Student: The target is the PanD regulatory factor from Escherichia coli: MKLTIIRLEKFSDQDRIDLQKIWPEYSPSSLQVDDNHRIYAARFNERLLAAVRVTLSGTEGALDSLRVREVTRRRGVGQYLLEEVLRNNPGVSCWWMADAGVEDRGVMTAFMQALGFTAQQGGWEKC

The starting nanobody is: EVQLVESGGGLVKPGGSLRLSCAASGFTGITPAMAWFRQAPGKEREFVSAINWRGRTEYVDSVKGRFTISRDNAKNSLYLQMNSLRAEDTAVYYCAASDTLDYGEEDIDYWGQGTLVTVSS

Structure prediction before any mutation:
Amino acid sequence: MKLTIIRLEKFSDQDRIDLQKIWPEYSPSSLQVDDNHRIYAARFNERLLAAVRVTLSGTEGALDSLRVREVTRRRGVGQYLLEEVLRNNPGVSCWWMADAGVEDRGVMTAFMQALGFTAQQGGWEKC
Amino acid sequence: EVQLVESGGGLVKPGGSLRLSCAASGFTGITPAMAWFRQAPGKEREFVSAINWRGRTEYVDSVKGRFTISRDNAKNSLYLQMNSLRAEDTAVYYCAASDTLDYGEEDIDYWGQGTLVTVSS
Repeated sequence: MKLTIIRLEKFSDQDRIDLQKIWPEYSPSSLQVDDNHRIYAARFNERLLAAVRVTLSGTEGALDSLRVREVTRRRGVGQYLLEEVLRNNPGVSCWWMADAGVEDRGVMTAFMQALGFTAQQGGWEKC
Repeated sequence: EVQLVESGGGLVKPGGSLRLSCAASGFTGITPAMAWFRQAPGKEREFVSAINWRGRTEYVDSVKGRFTISRDNAKNSLYLQMNSLRAEDTAVYYCAASDTLDYGEEDIDYWGQGTLVTVSS
């Protein structure tokens, strides 16, 4: 079974369990999902291993809460997740990711730069 | 539902400082724009400051250099550091948020209940 990136439009019971493990700070029932509030996740063996929230406003997009579960040792899950988010939202001309809550800014900067983002004050941007 | 709750208002002497906070709940992503408005007794509500999800800020001229807006996107929290306070800053201060990057009063989708700031001798 290959790793796949999916947009979660509805949450199964298992999705809710997995999302709670990815994001212990959020209740799955409080997560809004619509055309402008999207959740993308990495799925392997029917389980969610990583997720990110996407907020869209016009041609701008914001990424937040990027989280890869510590139990996964697969390198590149986070990169693949964000690559697919960008590919699946081609109408977005400018992306932003705030650095709030990031533990290692140097590591995150290298990661974001590999995805074509540029470090800015307060976060990373790709326009 | 979305709720904005302000705190930090109070009585302060001219030249003093206060820090307003706005706790946001019910949002399911980074709010595109957040703002502070204020309403002095007998006056219309006026724009004070705004900040978008990139951290770009705007201020009404009368507060530039004295007030600093900031936000914590992880918590959807909004702050206003008010220094060198003057009697004309006396007002009820409202936290505001928009579902778009626009922050005119007519563009605001969510309002807090307000917190009173009184600047007097």

Tutor: Every structure and binding outcome we discuss is a computational prediction, not a measurement.

Student: Numbering each chain sequentially, what does Gly29Phe in the binder's CDR1 do?

Tutor: It is predicted to strengthen binding greatly. Glycine only grazes target Arg53, Thr55 and Asp64, whereas phenylalanine rests against target His37, Arg38, Arg53 and Val54. Covering that patch apparently outweighs contacts lost with target Gln32 and Ser57. This mutant becomes the template, the design that mutations are made on.

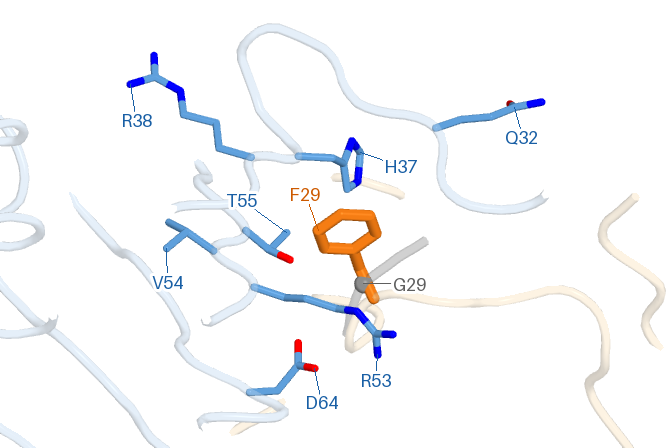
Gly29Phe, with the old side chain gray, the new one orange, and target residues including His37, Arg38, Arg53 and Val54 blue. Only one of the repeated predictions is pictured each time, with dashes for its possible hydrogen bonds; the text follows the consensus of the predictions, so the two can differ.

Student: What about Arg54Lys in CDR2?

Tutor: Predicted binding is essentially unchanged, so the template stays. Either positive side chain forms salt bridges with target Glu60 and Glu125 and lies against target Trp96.

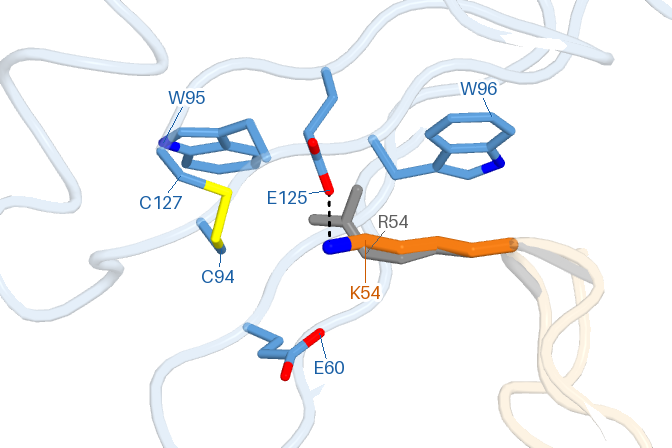
Arg54Lys with target Glu60, Trp96 and Glu125.

Student: And Thr28Leu with Trp53Asn?

Tutor: Predicted affinity falls sharply. In the template, Thr28's backbone hydrogen-bonds to target Arg53, while Trp53 in CDR2 covers target Thr55, Glu60, Gly61, Ala62 and Trp96. The mutant has no reliable placement. Losing the broad ring is a plausible cause, but the mutations aren't separated.

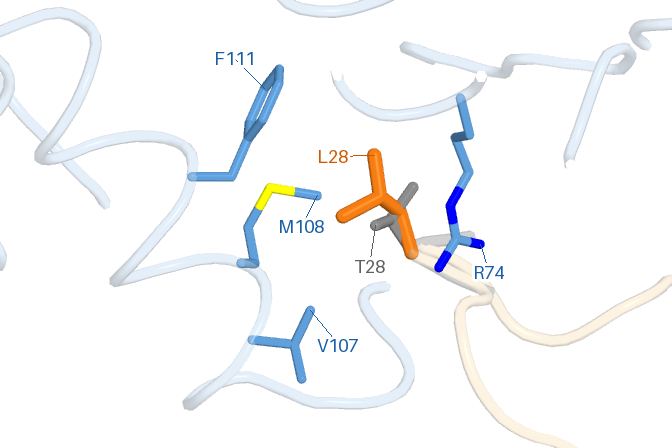
Thr28Leu, template overlaid on mutant, with target Arg74, Met108 and Phe111.

Student: How does Pro32Tyr in CDR1 fare?

Tutor: It is predicted to be strongly deleterious. Proline sits against target Thr55, and with tyrosine no convincing complex emerges. The site may lack room, or the loop may need proline's rigidity.

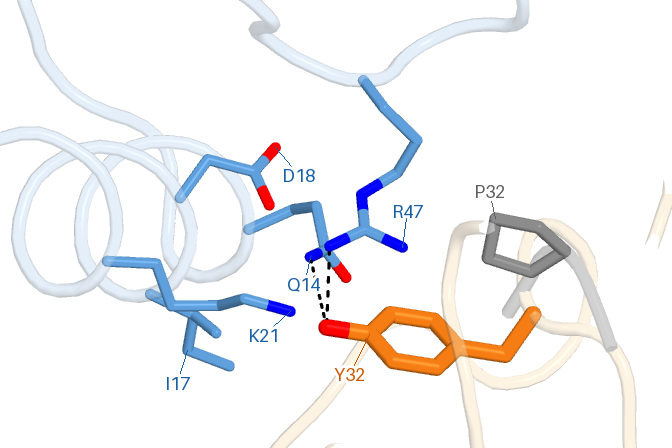
Pro32Tyr, template overlaid on mutant, with target Gln14, Ile17 and Arg47.

Student: What happens with Asp99Leu and Leu101Ser in CDR3?

Tutor: Predicted binding is greatly reduced, and the binder's position becomes uncertain. Binder Asp99 only brushes target His37, but Leu101 lies against target Ser57 and Glu60, its backbone hydrogen-bonding to Ser57. Serine may be too small to replace that packing, though either mutation could be responsible.

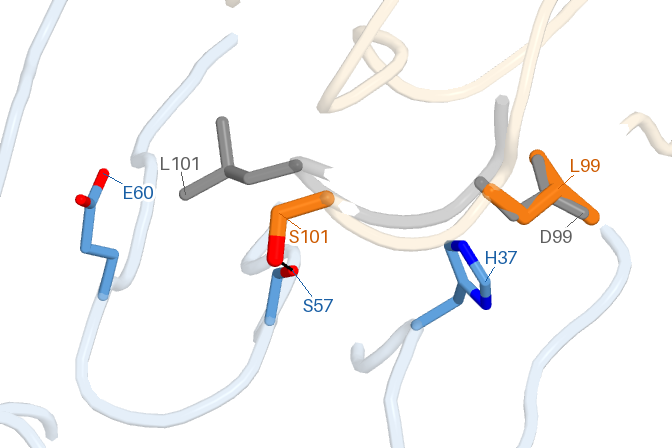
Asp99Leu and Leu101Ser with target His37, Ser57 and Glu60.

Student: And Thr28Met with Phe29Ile?

Tutor: The pair is predicted to be about neutral and isn't kept. However, the binder sits differently. Instead of the patch around target Arg53, Met28 skims target Gln121 and Ile29 meets target Gly122, so this doesn't show that isoleucine can fill phenylalanine's place.

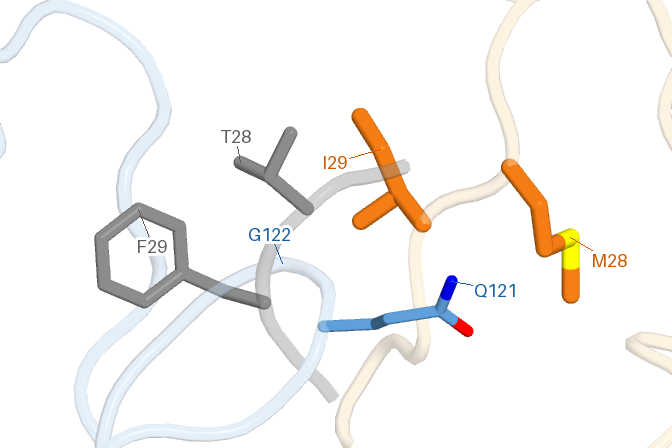
Thr28Met and Phe29Ile, template overlaid on mutant, with target Gln121 and Gly122.

Student: What does Thr28Ile do?

Tutor: Predicted affinity rises, and this becomes the template. The backbone hydrogen bond to target Arg53 remains, and isoleucine adds packing against target Tyr26, Ser30 and Arg53. Branched like threonine but larger and nonpolar, it probably suits the tyrosine ring and arginine's hydrocarbon stem better.

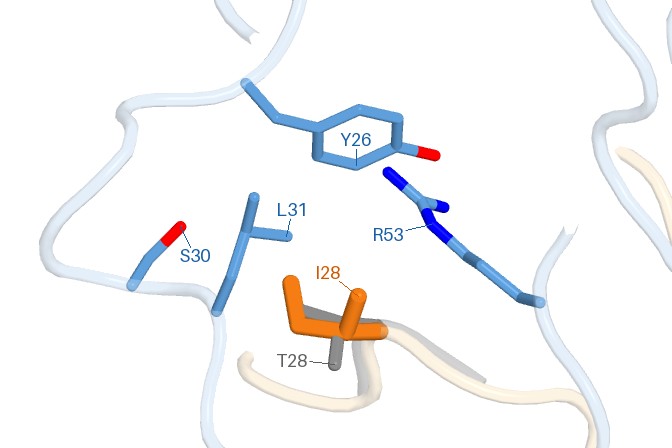
Thr28Ile with target Tyr26, Ser30, Leu31 and Arg53.

Student: How about Trp53Gln with Leu101Thr?

Tutor: They are predicted to weaken binding severely, leaving no trustworthy pose. The original residues cover target Thr55, Ser57, Glu60 and their neighbours. Smaller, more polar replacements probably cover less, though their separate effects are unknown.

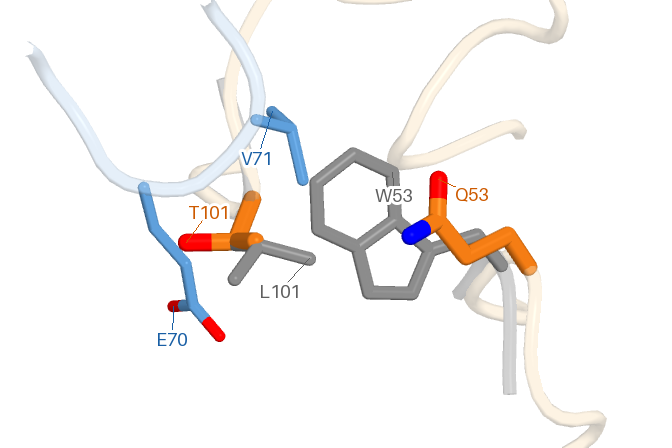
Trp53Gln and Leu101Thr, template overlaid on mutant, with target Glu70 and Val71.

Student: And Phe29Arg with Ile30Asn?

Tutor: Predicted affinity falls steeply, with no dependable binding geometry. The template's Phe29 contacts target His37, Arg38, Ile39, Arg53 and Val54, while Ile30 only grazes the area around target Asp64. A positive charge beside two target arginines may be unfavorable, but Asn30 could contribute too.

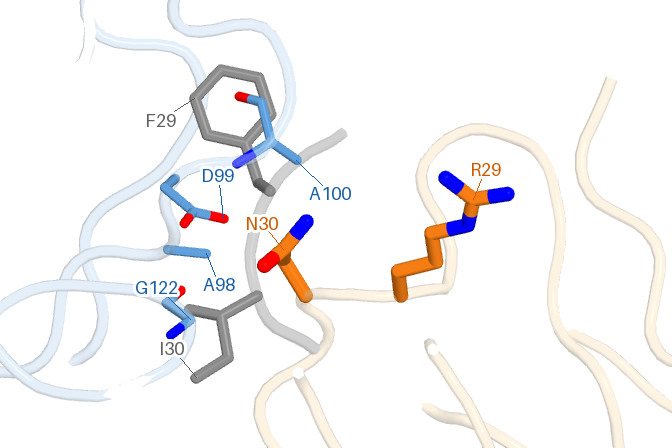
Phe29Arg and Ile30Asn, template overlaid on mutant, with target Ala98, Asp99 and Ala100.

Student: What does Pro32Tyr do now that Ile28 is present?

Tutor: Predicted binding is again greatly reduced, without a settled pose. Proline touches target Thr55 only lightly here, which suggests that loop shape or limited room matters more than that contact.

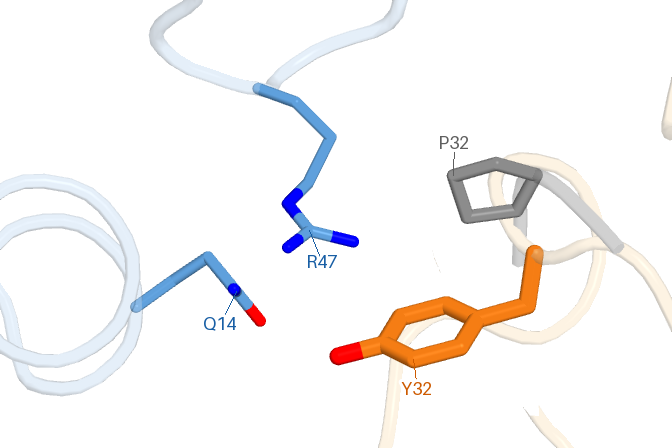
Pro32Tyr, template overlaid on mutant, with target Gln14 and Arg47.

Student: What about Ile28Val?

Tutor: It is predicted to be roughly neutral, so Ile28 stays. Valine meets target Leu31 and Arg53 but gives up Tyr26, Ser30 and the backbone hydrogen bond. Closer packing of binder Asp99 against target His37 may compensate.

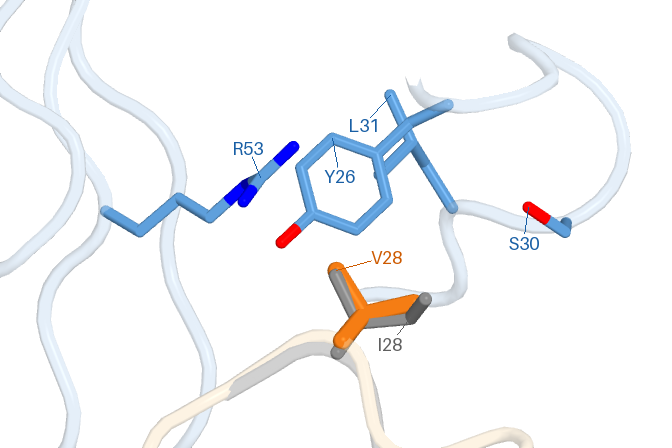
Ile28Val with target Tyr26, Ser30, Leu31 and Arg53.

Student: And Phe29His with Arg54Lys?

Tutor: The combination is predicted to be strongly deleterious. Histidine hydrogen-bonds to target Arg38's backbone and meets Thr55, but loses Ile39 and Val54. Binder Ile28 also loses packing with target Tyr26 and Arg53, as does binder Trp53 with target Trp96. Lys54 pairs with target Glu60 and Glu125 and is neutral on an earlier template, so the smaller, more polar ring is the likelier cause.

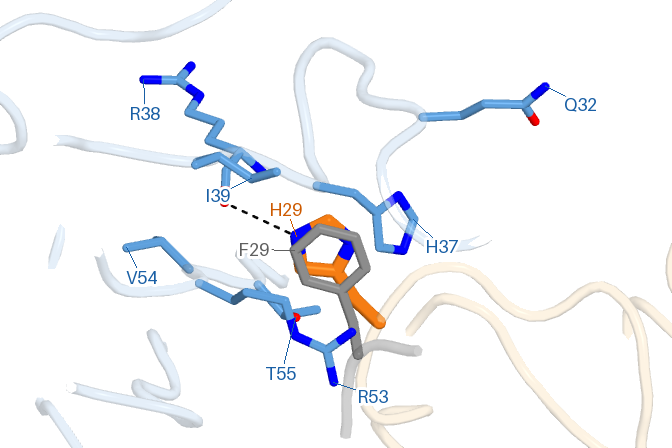
Phe29His with target His37, Arg38, Ile39 and Arg53.

Student: How does Phe29Tyr compare with the template?

Tutor: Predicted affinity falls a long way. Tyrosine keeps target His37 and Arg53 and hydrogen-bonds to Gln32's backbone, but loses Arg38, Ile39 and Val54. Binder Ile28 and Trp53 lose the same packing as in the histidine mutant. The hydroxyl seems to displace the ring, at a cost that new hydrogen bonds don't repay.

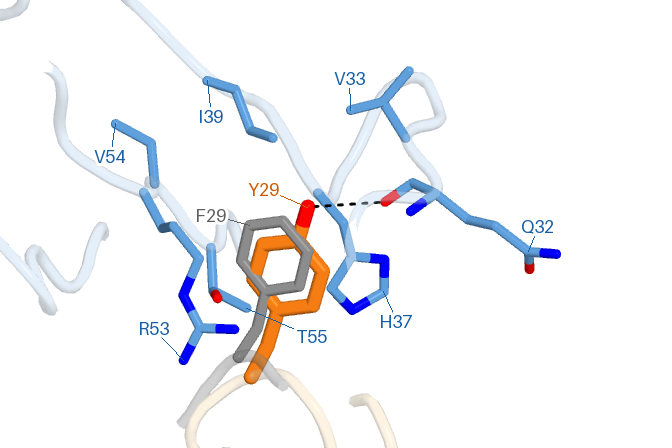
Phe29Tyr with target Gln32, His37, Ile39 and Arg53.

Student: What does Trp53Val do?

Tutor: It is predicted to weaken binding greatly, and the binder can't be placed reliably. This isolates the tryptophan, which spans target Thr55, Glu60, Gly61, Ala62 and Trp96 and makes a backbone hydrogen bond to Trp96. Valine is presumably too small for that surface.

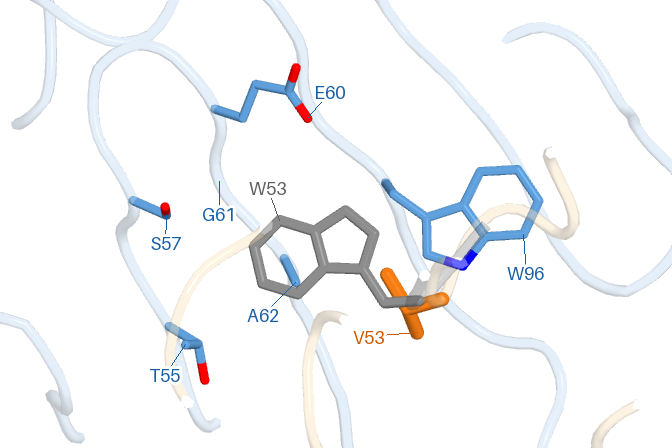
Trp53Val with target Thr55, Gly61, Ala62 and Trp96.

Student: And Thr100Leu in CDR3?

Tutor: Predicted binding is reduced. Both residues merely brush target Ser57, so local contacts don't explain it. Elsewhere, packing is gained at target Ser57 and Glu125 but lost between binder Trp53 and target Trp96.

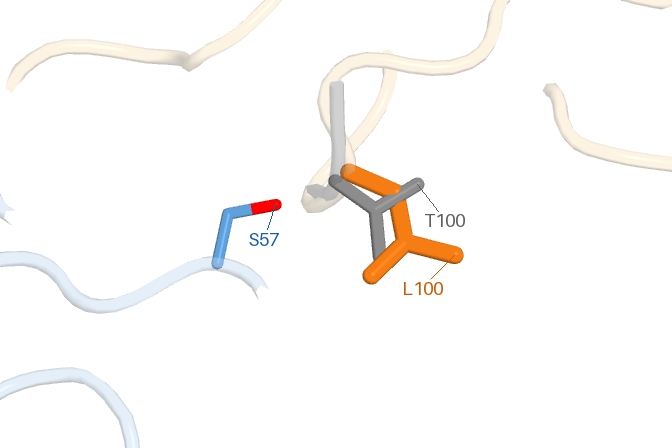
Thr100Leu with target Ser57.

Student: What about Asn52Asp with Arg54Lys in CDR2?

Tutor: The pair is predicted to be beneficial, and both enter the template. Neither residue at 52 contacts the target consistently. Lys54 keeps target Trp96 and the Glu125 salt bridge, adding packing against that glutamate. Binder Arg56 gains a salt bridge to target Glu60, and framework Ala74 meets target Ala100. Asp52 might reorganize the loop, but neither mutation can be credited alone.

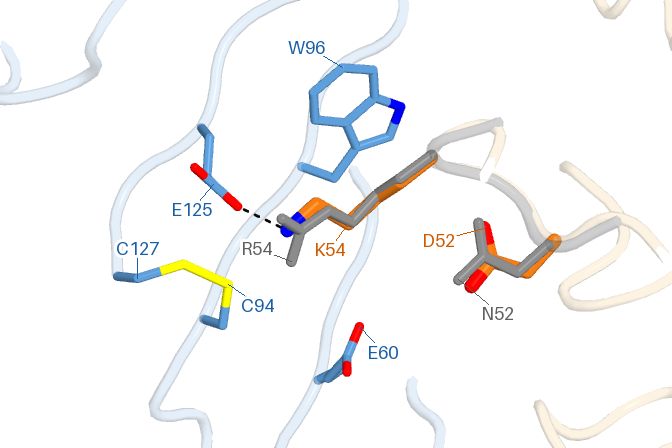
Asn52Asp and Arg54Lys with target Glu60, Trp96 and Glu125.

Student: How does Trp53Thr fare?

Tutor: Predicted affinity falls drastically, and no credible pose remains. Like valine, threonine probably cannot span the surface from target Thr55 to Trp96.

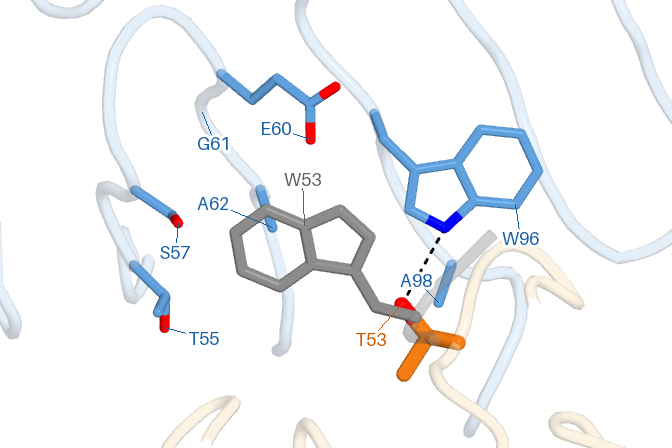
Trp53Thr with target Thr55, Glu60, Ala62 and Trp96.

Student: And Ile28Leu?

Tutor: Predicted binding is about the same, so the template stays. Leucine keeps target Tyr26, Arg53 and the backbone hydrogen bond. Losing target Ser30 and Leu31, along with binder Ile30's packing against target Asp64, appears to cost little. This also points to Trp53Asn as the trouble in the earlier Leu28 mutant.

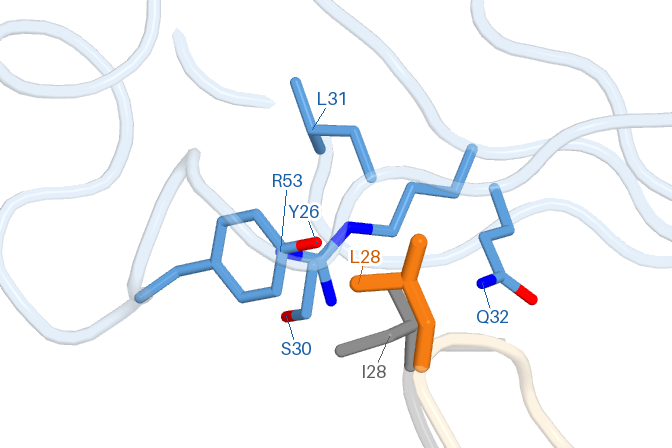
Ile28Leu with target Tyr26, Ser30, Leu31 and Arg53.

Student: Which design is best overall?

Tutor: The one carrying Thr28Ile, Gly29Phe, Asn52Asp and Arg54Lys, with predicted binding greatly improved over the start: EVQLVESGGGLVKPGGSLRLSCAASGFIFITPAMAWFRQAPGKEREFVSAIDWKGRTEYVDSVKGRFTISRDNAKNSLYLQMNSLRAEDTAVYYCAASDTLDYGEEDIDYWGQGTLVTVSS

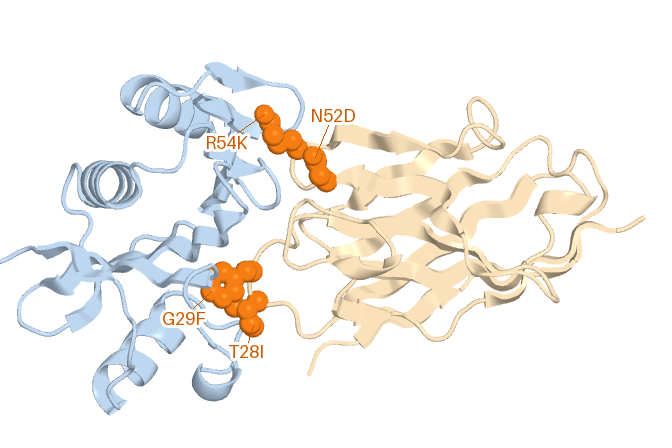
The final complex, target pale blue and binder pale orange, with side chains that differ from the start as orange spheres.

Student: What does this target want from a binder?

Tutor: The predictions favor two aromatic anchors: Phe29 against target His37, Arg38, Ile39, Arg53 and Val54, and Trp53 across target Thr55, Glu60, Gly61, Ala62 and Trp96. At binder position 28, near target Arg53, they favor an aliphatic side chain, with isoleucine, leucine and valine about equal. Positive residues at binder 54 and 56 complement target Glu125 and Glu60, best modelled with Asp52 and Lys54 together.

They also favor keeping the binder's Pro32 and Thr100, and probably Leu101, though it changes only in double mutants. They disfavor small residues at 53, tyrosine at 32, and polar rings at 29, even ones that add a hydrogen bond.